# Reshaping a nanobody against the HicA toxin

The starting design is a 125-residue nanobody that rests mainly on its third binding loop, CDR3. Its target is HicA, the toxin of a toxin-antitoxin system from Nitratiruptor.

Target sequence: MGLHKLQKKLEKIFSHPIPANLDWRGVENLLKHLGFTVEYTKKNHIKVIDKEGKELLLIVHNHEINSKEEITKLKHFLQEHGITDQIKL

Starting nanobody: QVQLVESGGGSVQAGGSLRLSCAASGYTFSLLHYGWFRQAPGKEREGVAALTVLGGKTYYADSVKGRFTVSLDNAKNTVYLQMNSLKPEDTALYYCAALNSPVTDGLPPSVYDYWGQGTQVTVSA

Predicted starting complex, target first:
């Protein structure tokens, strides 16, 4: 996936209004590019892990993050790491 | 492999200012954090200031807030520490460090993988 697609995915995560769903493949590619570890723990359950061992648990159905609550969790996790739609990939 | 080289250390009287520089070279395009650390004799190395490369967020130890400023010239891969209103207790060996993984707090030394050799700062009364 090219940097342009990763940048657009980052911008969508931070969009207003918060999206109702996001394609998981694009989000996964973005997270790996940013240096996070992504683990599949059981069906539909994803852990996103930083170097400190801090974890974000996400639920993914049909290859999508399907709720504003889950997308808000992702947004806040990225913000805690100094990552917003204002950075340039 | 990343190399970090500090410069700008020296001796100064209390109330004075110094600016430290840290030039990063090698495989620098993946670096996500820079930090400044210091170690006084008989003490543990402590975080002084840190900066995220993406987004430019900065962190400071309480003991230096309002006196020290960390900044990055990403085009030159050079991070700076501007130290104003220096006190004798700021006397230490100052280190630059870098990290290519995301963290939420860039002040703990334990998360950093790349270290410079240090530059001495001595503040006399």
């Amino acid at each position: 996936m090219g940097l342009h697609k990763l940048q657009k995915k980052l911008e969508k995560i931070f969009s207003h209004p918060i999206p109702a769903n996001l394609d998981w493949r694009g989000v996964e590619n973005l997270l790996k590019h940013l240096g996070f570890t992504v683990e599949y723990t059981k069906k539909n359950h994803i852990k996103v892990i930083d170097k400190e061992g801090k974890e974000l648990l996400l639920i993914v159905h049909n290859h999508e993050i399907n709720s504003k609550e889950e997308i808000t969790k992702l947004k806040h996790f990225l913000q805690e790491h100094g990552i917003t739609d204002q950075i340039k990939l | 492999q990343v190399q970090l080289v500090e410069s700008g250390g020296g001796s100064v009287q209390a109330g004075g200012s110094l600016r430290l520089s840290c030039a990063a070279s090698g495989y620098t395009f993946s670096l996500l954090h820079y930090g400044w650390f210091r170690q006084a004799p008989g003490k543990e190395r402590e975080g002084v200031a840190a900066l995220t490369v993406l987004g430019g967020k900065t962190y400071y130890a309480d003991s230096v807030k309002g006196r020290f400023t960390v900044s990055l010239d990403n085009a030159k891969n050079t991070v700076y520490l501007q130290m104003n209103s220096l006190k004798p207790e700021d006397t230490a060996l100052y280190y630059c460090a870098a990290l290519n993984s995301p963290v939420t707090d860039g002040l703990p030394p334990s998360v950093y993988d790349y270290w410079g050799q240090g530059t001495q700062v001595t503040v006399s009364a």

Numbering runs sequentially along each chain, not by an antibody scheme. CDR3 lies against the target's loop residues Gly35, Phe36, Lys51 and Glu52, reaching Glu80 and His81 in a helix, while CDR2 touches the target's Ile87. All structures and binding outcomes here are computed, not measured.

Each round makes replacements in the nanobody and compares the result with the current lead, initially the starting design.

## Leucine 54 to phenylalanine, valine 103 to leucine

Leu54 in CDR2 rests against the target's Ile87, and Val103 in CDR3 against its Glu52. Could enlarging both weaken the interaction?

Yes, the prediction is weaker binding, and the lead stands. The variant has no dependable placement on the target. The aromatic ring may fit poorly beside Ile87, but the two replacements cannot be judged separately.

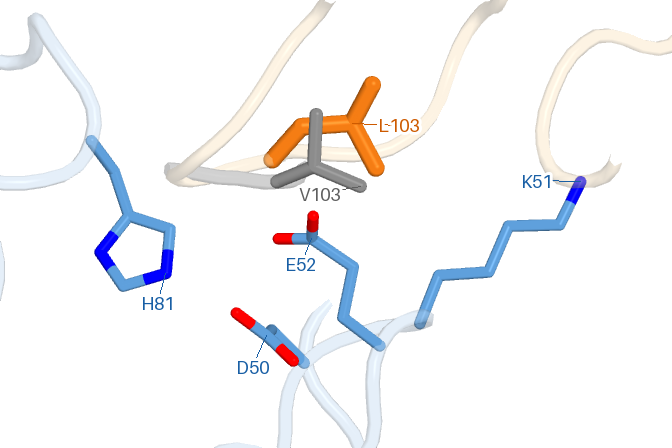
Valine 103 to leucine near the target's Lys51 and Glu52, with old side chains gray, new ones orange and target residues blue. These views use one predicted model apiece and draw its polar contacts as dashes; a bond that most other predictions lack is treated as absent in the text.

## Proline 102 to arginine, valine 111 to asparagine

In CDR3, Pro102 touches the target's Gly35 and Phe36, and both Pro102 and Val111 hydrogen-bond to its Lys51 through their backbones. Does this variant hold on more tightly?

Seemingly not; its predicted grip loosens, and it is dropped. No clear binding position emerges, perhaps because charged arginine suits the nonpolar patch around Phe36 poorly.

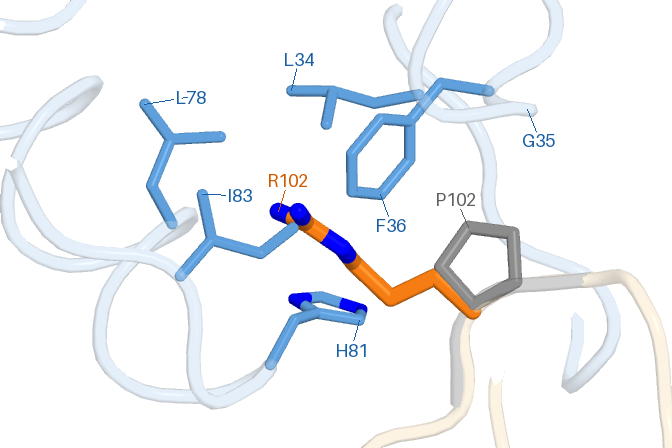
Proline 102 to arginine, overlaid on the earlier pose near the target's Leu34, Phe36 and His81.

## Leucine 99 to aspartate, proline 102 to histidine, valine 103 to histidine

These CDR3 residues lie against the target's Lys51, Gly35 and Phe36, and Glu52, respectively. Do the replacements raise, lower or preserve binding?

They are predicted to lower it, so the lead stays. With the placement uncertain, one can only suspect that polar groups are poor substitutes for this nonpolar packing.

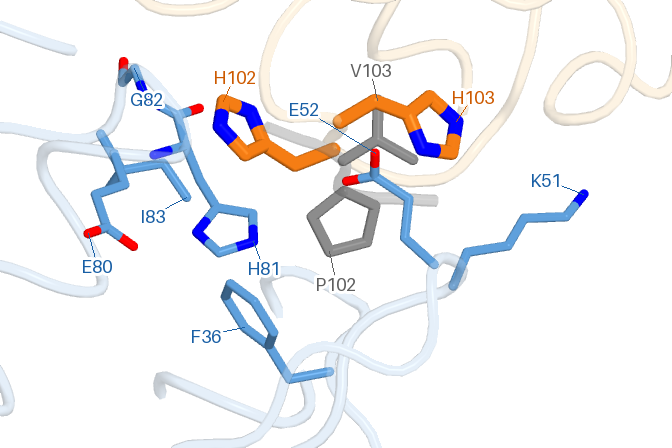
Histidines at 102 and 103, overlaid on the earlier pose near the target's Phe36, Glu52 and His81.

## Glycine 55 to isoleucine, tyrosine 59 to arginine, serine 101 to tyrosine

In CDR2, Gly55 grazes the target's Gly82 and Ile87, and Tyr59 its Glu80. Ser101 in CDR3 sits against its Lys51. Could these replacements weaken the interaction?

Unlikely; predicted binding stays similar, and the lead is retained. The nanobody shifts, leaving Ile55 brushing the target's Gln79, Tyr101 brushing its Leu34 and Gly35, and Arg59 without a lasting partner. The binder's Ser30 now hydrogen-bonds to the target's Lys88, and its Leu32 meets Ile87. These gains may offset CDR3's lost contacts with Lys51 and Gly35.

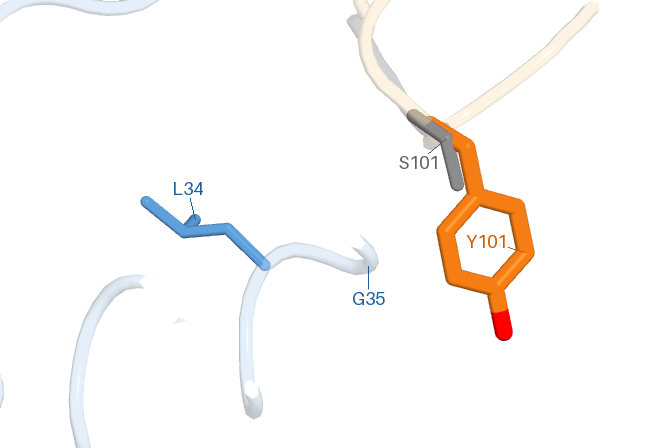
Serine 101 to tyrosine near the target's Leu34 and Gly35, with the old binder overlaid on the new pose.

## Serine 101 to arginine, threonine 104 to serine

Ser101 touches the target's Lys51. Thr104 hydrogen-bonds to its Glu52 and leans on its Lys54, Glu80 and His81. Does this variant grip more tightly?

Seemingly not; the modelled grip loosens, and the pair is discarded. No convincing complex forms. Arginine may be repelled by Lys51, while serine lacks threonine's methyl group for packing.

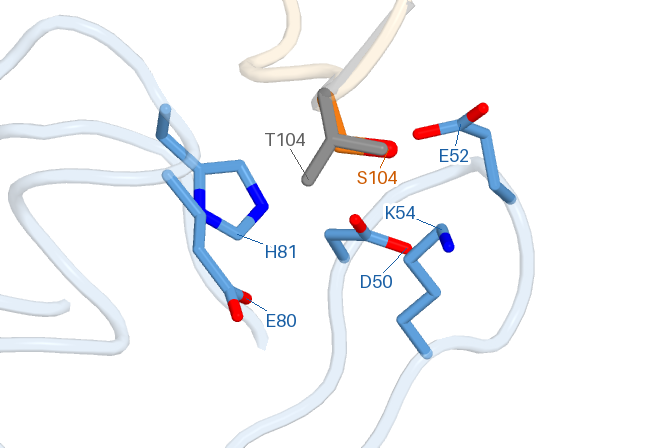
Threonine 104 to serine, overlaid on the earlier pose near the target's Glu52, Lys54 and His81.

## Leucine 32 to proline, aspartate 105 to threonine, aspartate 113 to alanine

Leu32 in CDR1 grazes the target's Leu34. In CDR3, Asp105 grazes its Glu52, and Asp113 forms a salt bridge with its Lys51. Does binding rise, fall or hold?

It is predicted to fall, leaving the lead unchanged. The variant's position is unresolved. Alanine cannot make the salt bridge, a plausible cost, though proline could also distort CDR1.

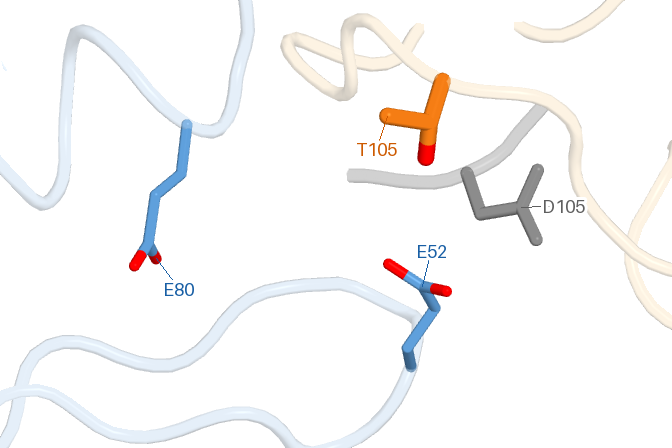
Aspartate 105 to threonine, overlaid on the earlier pose near the target's Glu52 and Glu80.

## Proline 102 to leucine, valine 103 to asparagine, threonine 104 to histidine

This stretch covers the target's Gly35 and Phe36, bonds to its Lys51 and Glu52, and reaches its His81. Could rewriting it weaken the interaction?

Yes, weaker binding is expected, and the lead stands. No reliable pose appears. Losing valine's nonpolar surface or threonine's hydroxyl could be responsible, and leucine's own effect is hidden.

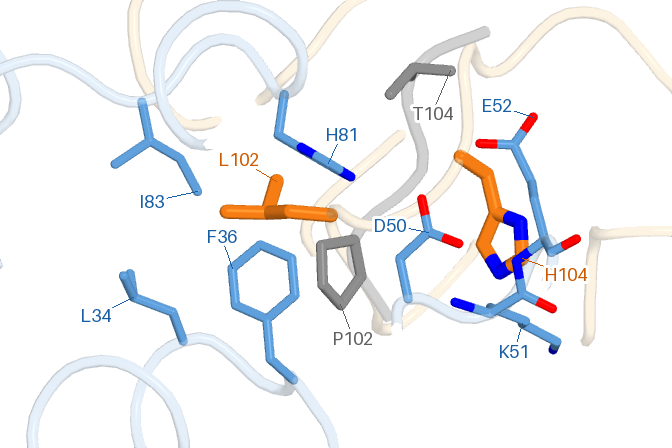
Leucine at 102 and histidine at 104, overlaid on the earlier pose near the target's Phe36, Glu52 and His81.

## Serine 101 to glutamine, threonine 104 to glutamate, valine 111 to glutamate

Ser101 and Val111 meet the target's Lys51, and Thr104 bonds to its Glu52. Does this variant hold on more tightly?

Seemingly not; the computed grip loosens, and it is set aside. It finds no settled position, possibly because added negative charge is unwelcome near the target's Asp50, Glu52 and Glu80.

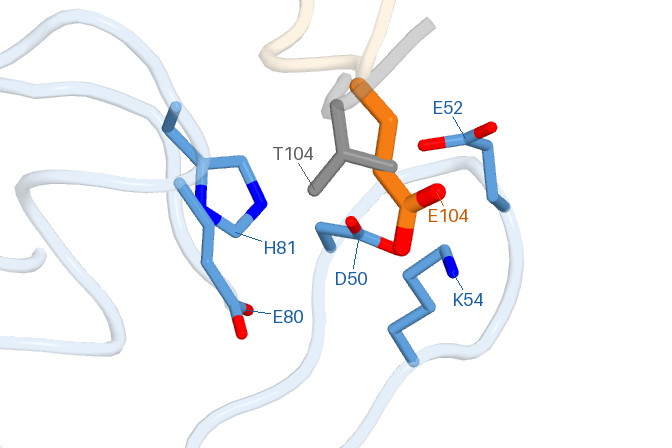
Threonine 104 to glutamate, overlaid on the earlier pose near the target's Asp50, Glu52 and Glu80.

## Glycine 55 to serine, aspartate 105 to serine

Gly55 only brushes the target's Gly82 and Ile87, and Asp105 its Glu52. Do these serines raise, lower or preserve binding?

They are predicted to raise it, and both enter the current lead. Ser55 nestles against Gly82 and hydrogen-bonds to its backbone. Ser105 has no persistent contact here, but the binder's Val111 gains packing with Glu52. The new bond and the removal of an acid beside Glu52 may both help.

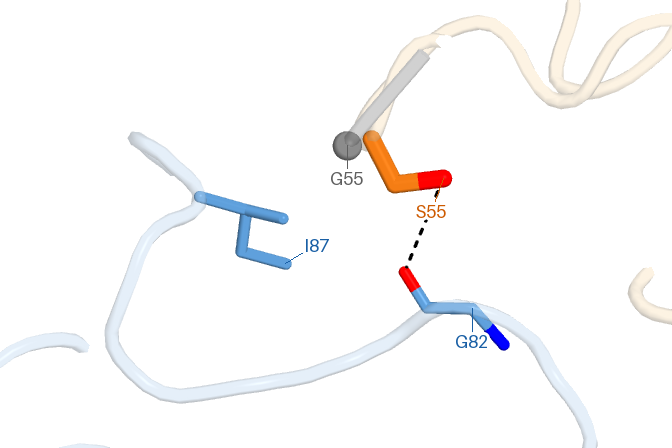
Glycine 55 to serine near the target's Gly82 and Ile87.

## Leucine 99 to valine, proline 102 to leucine, valine 103 to leucine

Leu99 touches the target's Lys51, and Val103 its Lys51 and Glu52. Pro102 covers its Gly35 and Phe36 and bonds to the Lys51 backbone. Could these replacements weaken the interaction?

Unlikely; they should strengthen it, the prediction says, and all are carried forward. Val99 and Leu103 keep their predecessors' partners. Leu102 bonds backbone to backbone with the target's Leu34, which proline, lacking an amide hydrogen, cannot do as a donor, and packs among Leu34, Phe36, His81 and Ile83.

The binder's Leu32, Leu54 and Ser101 gain contact with the target's Leu34, Ile83 and Gly35, respectively, while Thr104 leaves its Lys54 and His81. Better filling of this largely nonpolar pocket probably helps. Both new leucines appeared in earlier unsuccessful rounds, so accompanying changes evidently matter.

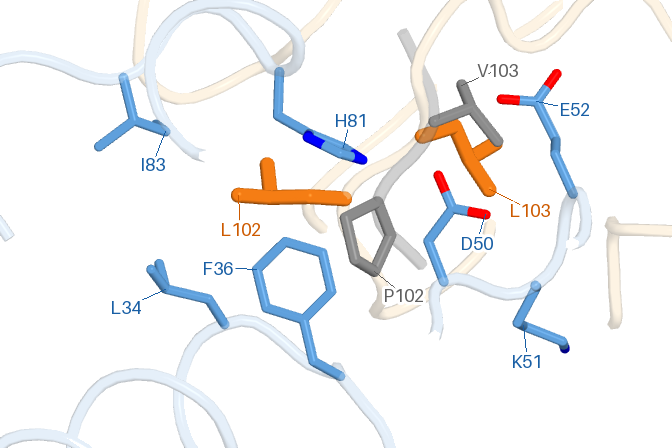
Leucines at 102 and 103 near the target's Leu34, Phe36, Lys51, Glu52 and Ile83.

## Leucine 103 to isoleucine, valine 111 to leucine, aspartate 113 to tyrosine

Leu103 and Val111 lie against the target's Lys51 and Glu52, and Asp113 pairs with Lys51. Does this variant grip more tightly?

Seemingly not; its predicted grip loosens greatly, and the lead stays. No trustworthy pose remains. Tyrosine gives up the charge pairing, and the other changes may disturb nearby packing.

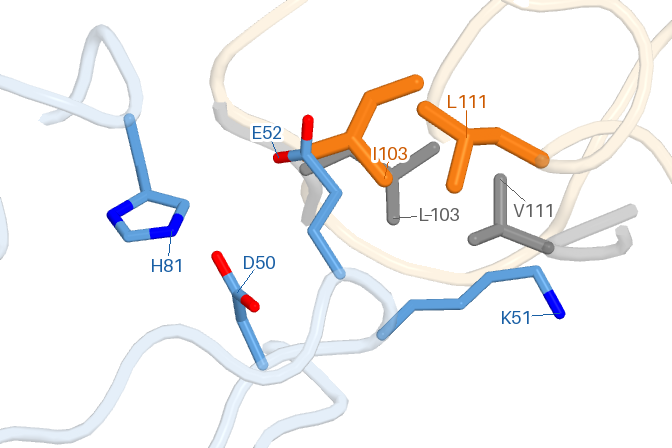
Isoleucine at 103 and leucine at 111 near the target's Lys51 and Glu52.

## Leucine 103 to proline, aspartate 113 to glutamate

Leu103 covers the target's Lys51 and Glu52, while Asp113 supplies the salt bridge. Does binding rise, fall or hold?

It falls sharply in the prediction, and neither replacement is kept. The placement becomes uncertain. Proline may bend the loop unfavorably, or glutamate, despite keeping the charge, may be too long.

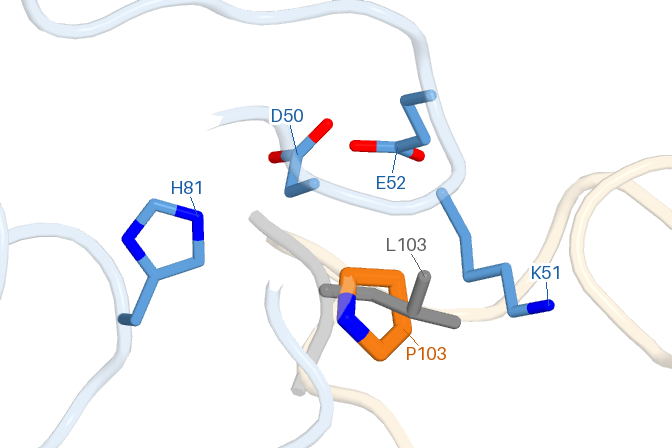
Leucine 103 to proline near the target's Asp50, Lys51 and Glu52.

## Leucine 32 to phenylalanine, valine 99 to tryptophan

Leu32 rests on the target's Leu34, and Val99 on its Lys51. Could aromatic rings here weaken the interaction?

Yes, predicted binding is much weaker, so the lead stands. The nanobody has no clear seat, suggesting that at least one site lacks room for a ring.

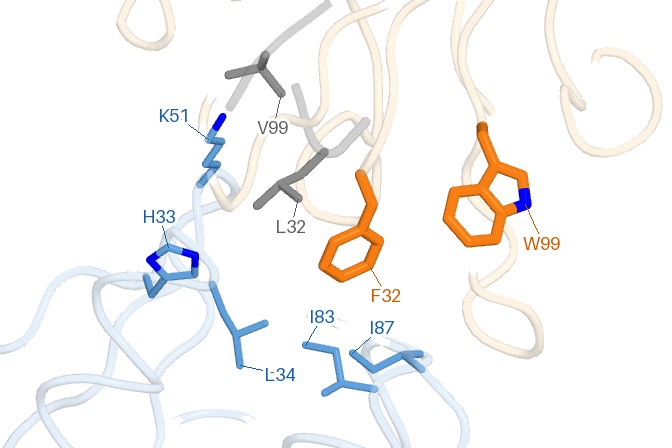
Phenylalanine at 32 and tryptophan at 99 near the target's Leu34 and Lys51.

## Leucine 103 to isoleucine, serine 105 to glutamate

Leu103 touches the target's Lys51 and Glu52. In the current lead, Ser105 hydrogen-bonds to Glu52 through both backbone and side chain. Does this variant hold on more tightly?

Seemingly not; the modelled grip is far looser, and it is dropped. No dependable complex appears. Glutamate would likely repel Glu52, though isoleucine's different branching may also matter.

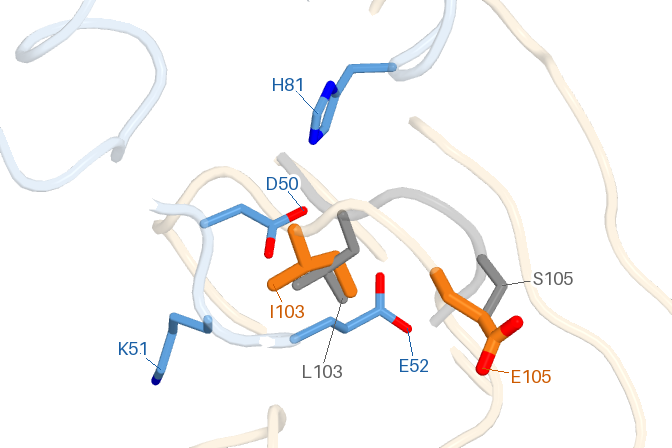
Isoleucine at 103 and glutamate at 105, overlaid on the earlier pose near the target's Lys51 and Glu52.

## Threonine 52 to glutamine, serine 101 to asparagine, valine 111 to glutamine

The binder's Thr52 in CDR2 grazes the target's His81. Ser101 bonds to the target's Gly35 backbone and touches its Lys51, while Val111 meets its Lys51 and Glu52. Do these amides raise, lower or preserve binding?

They are predicted to lower it substantially, and the lead is unchanged. The pose is unresolved, perhaps because the longer side chains crowd a close fit.

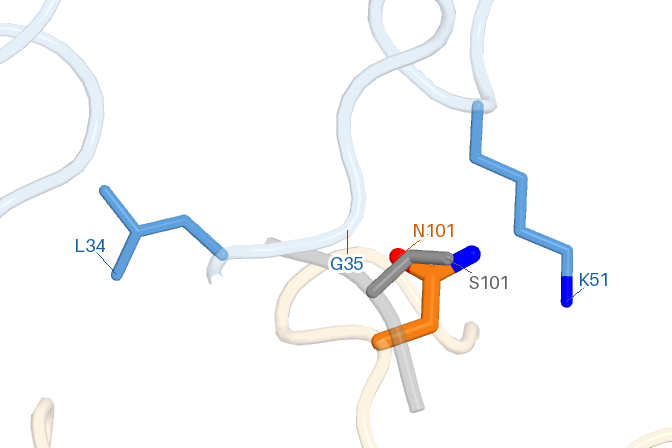
Serine 101 to asparagine near the target's Leu34, Gly35 and Lys51.

## Asparagine 100 to arginine, serine 101 to alanine, proline 108 to threonine

In CDR3, Asn100 grazes the target's Gly35, and Pro108 its Glu52. Ser101 bonds to Gly35 and touches Lys51. Could these replacements weaken the interaction?

Unlikely; stronger binding is predicted, and this becomes the current lead. Ala101 keeps the packing without the hydrogen bond, Arg100 brushes the target's Leu34 and Gly35, and Thr108 finds no steady partner. Thr104 regains the target's His81 but loses a bond to its Asp50. These contacts do not readily explain the gain.

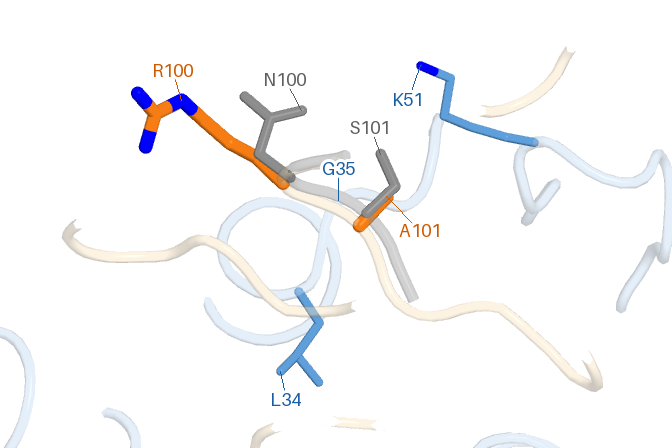
Alanine at 101 and arginine at 100 near the target's Leu34, Gly35 and Lys51.

## Serine 55 to asparagine, arginine 100 to isoleucine, aspartate 113 to tryptophan

Ser55 bonds to the target's Gly82, Arg100 skims its Leu34 and Gly35, and Asp113 pairs with its Lys51. Does this variant grip more tightly?

Seemingly not; predicted binding drops steeply, and the lead stays. No convincing placement survives. Losing the salt bridge is again a suspect, as is disturbing the bond to Gly82.

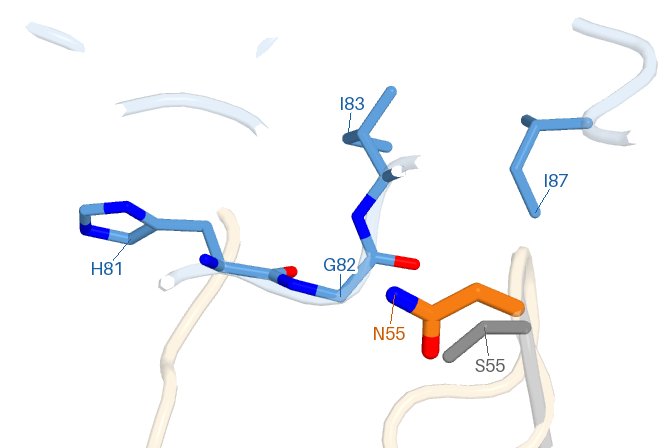
Serine 55 to asparagine, overlaid on the earlier pose near the target's Gly82 and Ile87.

## Histidine 33 to valine, valine 111 to alanine

The binder's His33 in CDR1 has no lasting target contact. Val111 lies against the target's Lys51 and Glu52, with a backbone bond to Lys51. Does binding rise, fall or hold?

It is predicted to rise, and both replacements join the current lead. Val33 also stays clear, and Ala111 keeps only the Lys51 packing. Leu103 gains contact with Lys51, and Thr104 bonds to the target's Asp50, giving up a Glu52 bond and its packing with His81. Smaller side chains may let the loop settle better, though neither replacement is tested alone.

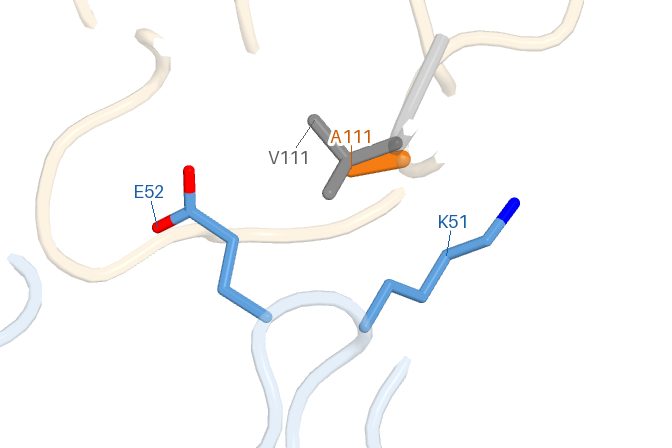
Valine 111 to alanine near the target's Lys51 and Glu52.

## Leucine 54 to arginine, serine 105 to isoleucine

Leu54 rests against the target's Ile87, and Ser105 bonds to its Glu52. Could these replacements weaken the interaction?

Yes, much weaker binding is expected, and the lead stands. The position becomes unreliable, plausibly because a charge meets a nonpolar surface while a hydrogen-bonding hydroxyl disappears.

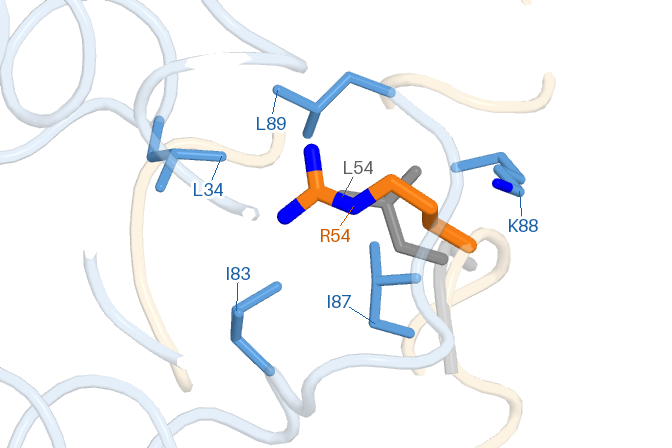
Leucine 54 to arginine, overlaid on the earlier pose near the target's Ile83, Ile87 and Lys88.

## What this target wants

The best design carries Val33, Ser55, Val99, Arg100, Ala101, Leu102, Leu103, Ser105, Thr108 and Ala111. It is predicted to bind far better than the start, with a confidently modelled interface.

Final nanobody: QVQLVESGGGSVQAGGSLRLSCAASGYTFSLLVYGWFRQAPGKEREGVAALTVLSGKTYYADSVKGRFTVSLDNAKNTVYLQMNSLKPEDTALYYCAAVRALLTSGLTPSAYDYWGQGTQVTVSA

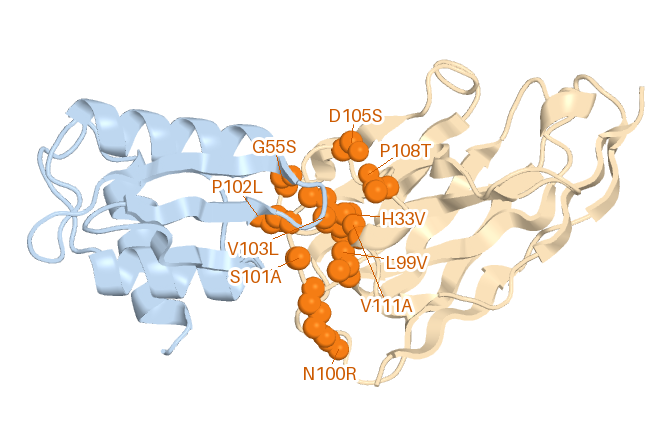
The final complex, with the target pale blue, the binder pale orange and side chains that differ from the start as orange spheres.

The predictions favor aliphatic side chains on the target's nonpolar patch: the binder's Leu102 among Leu34, Phe36, His81 and Ile83, flanked by Leu32 on Leu34 and Leu54 on Ile87. Around the target's Lys51, they favor compact packing from Val99, Ala101 and Ala111, together with Leu103 and the Asp113 salt bridge.

The target's acids are best met by small hydroxyl side chains and backbone groups. In the final model, the binder's Thr104 bonds to Asp50 and His81, the backbone from 104 to 108 bonds to Glu52, and the Ser105 and Thr108 side chains join in. The binder's Ser55 secures the target's Gly82 backbone.

Because replacements always come in groups, the warnings are inferences. The predictions disfavor acids at binder positions 104 and 105, charged or polar residues at 102, aromatic rings at 32, 54 and 99, larger side chains at 111, and replacing Thr104 or Asp113.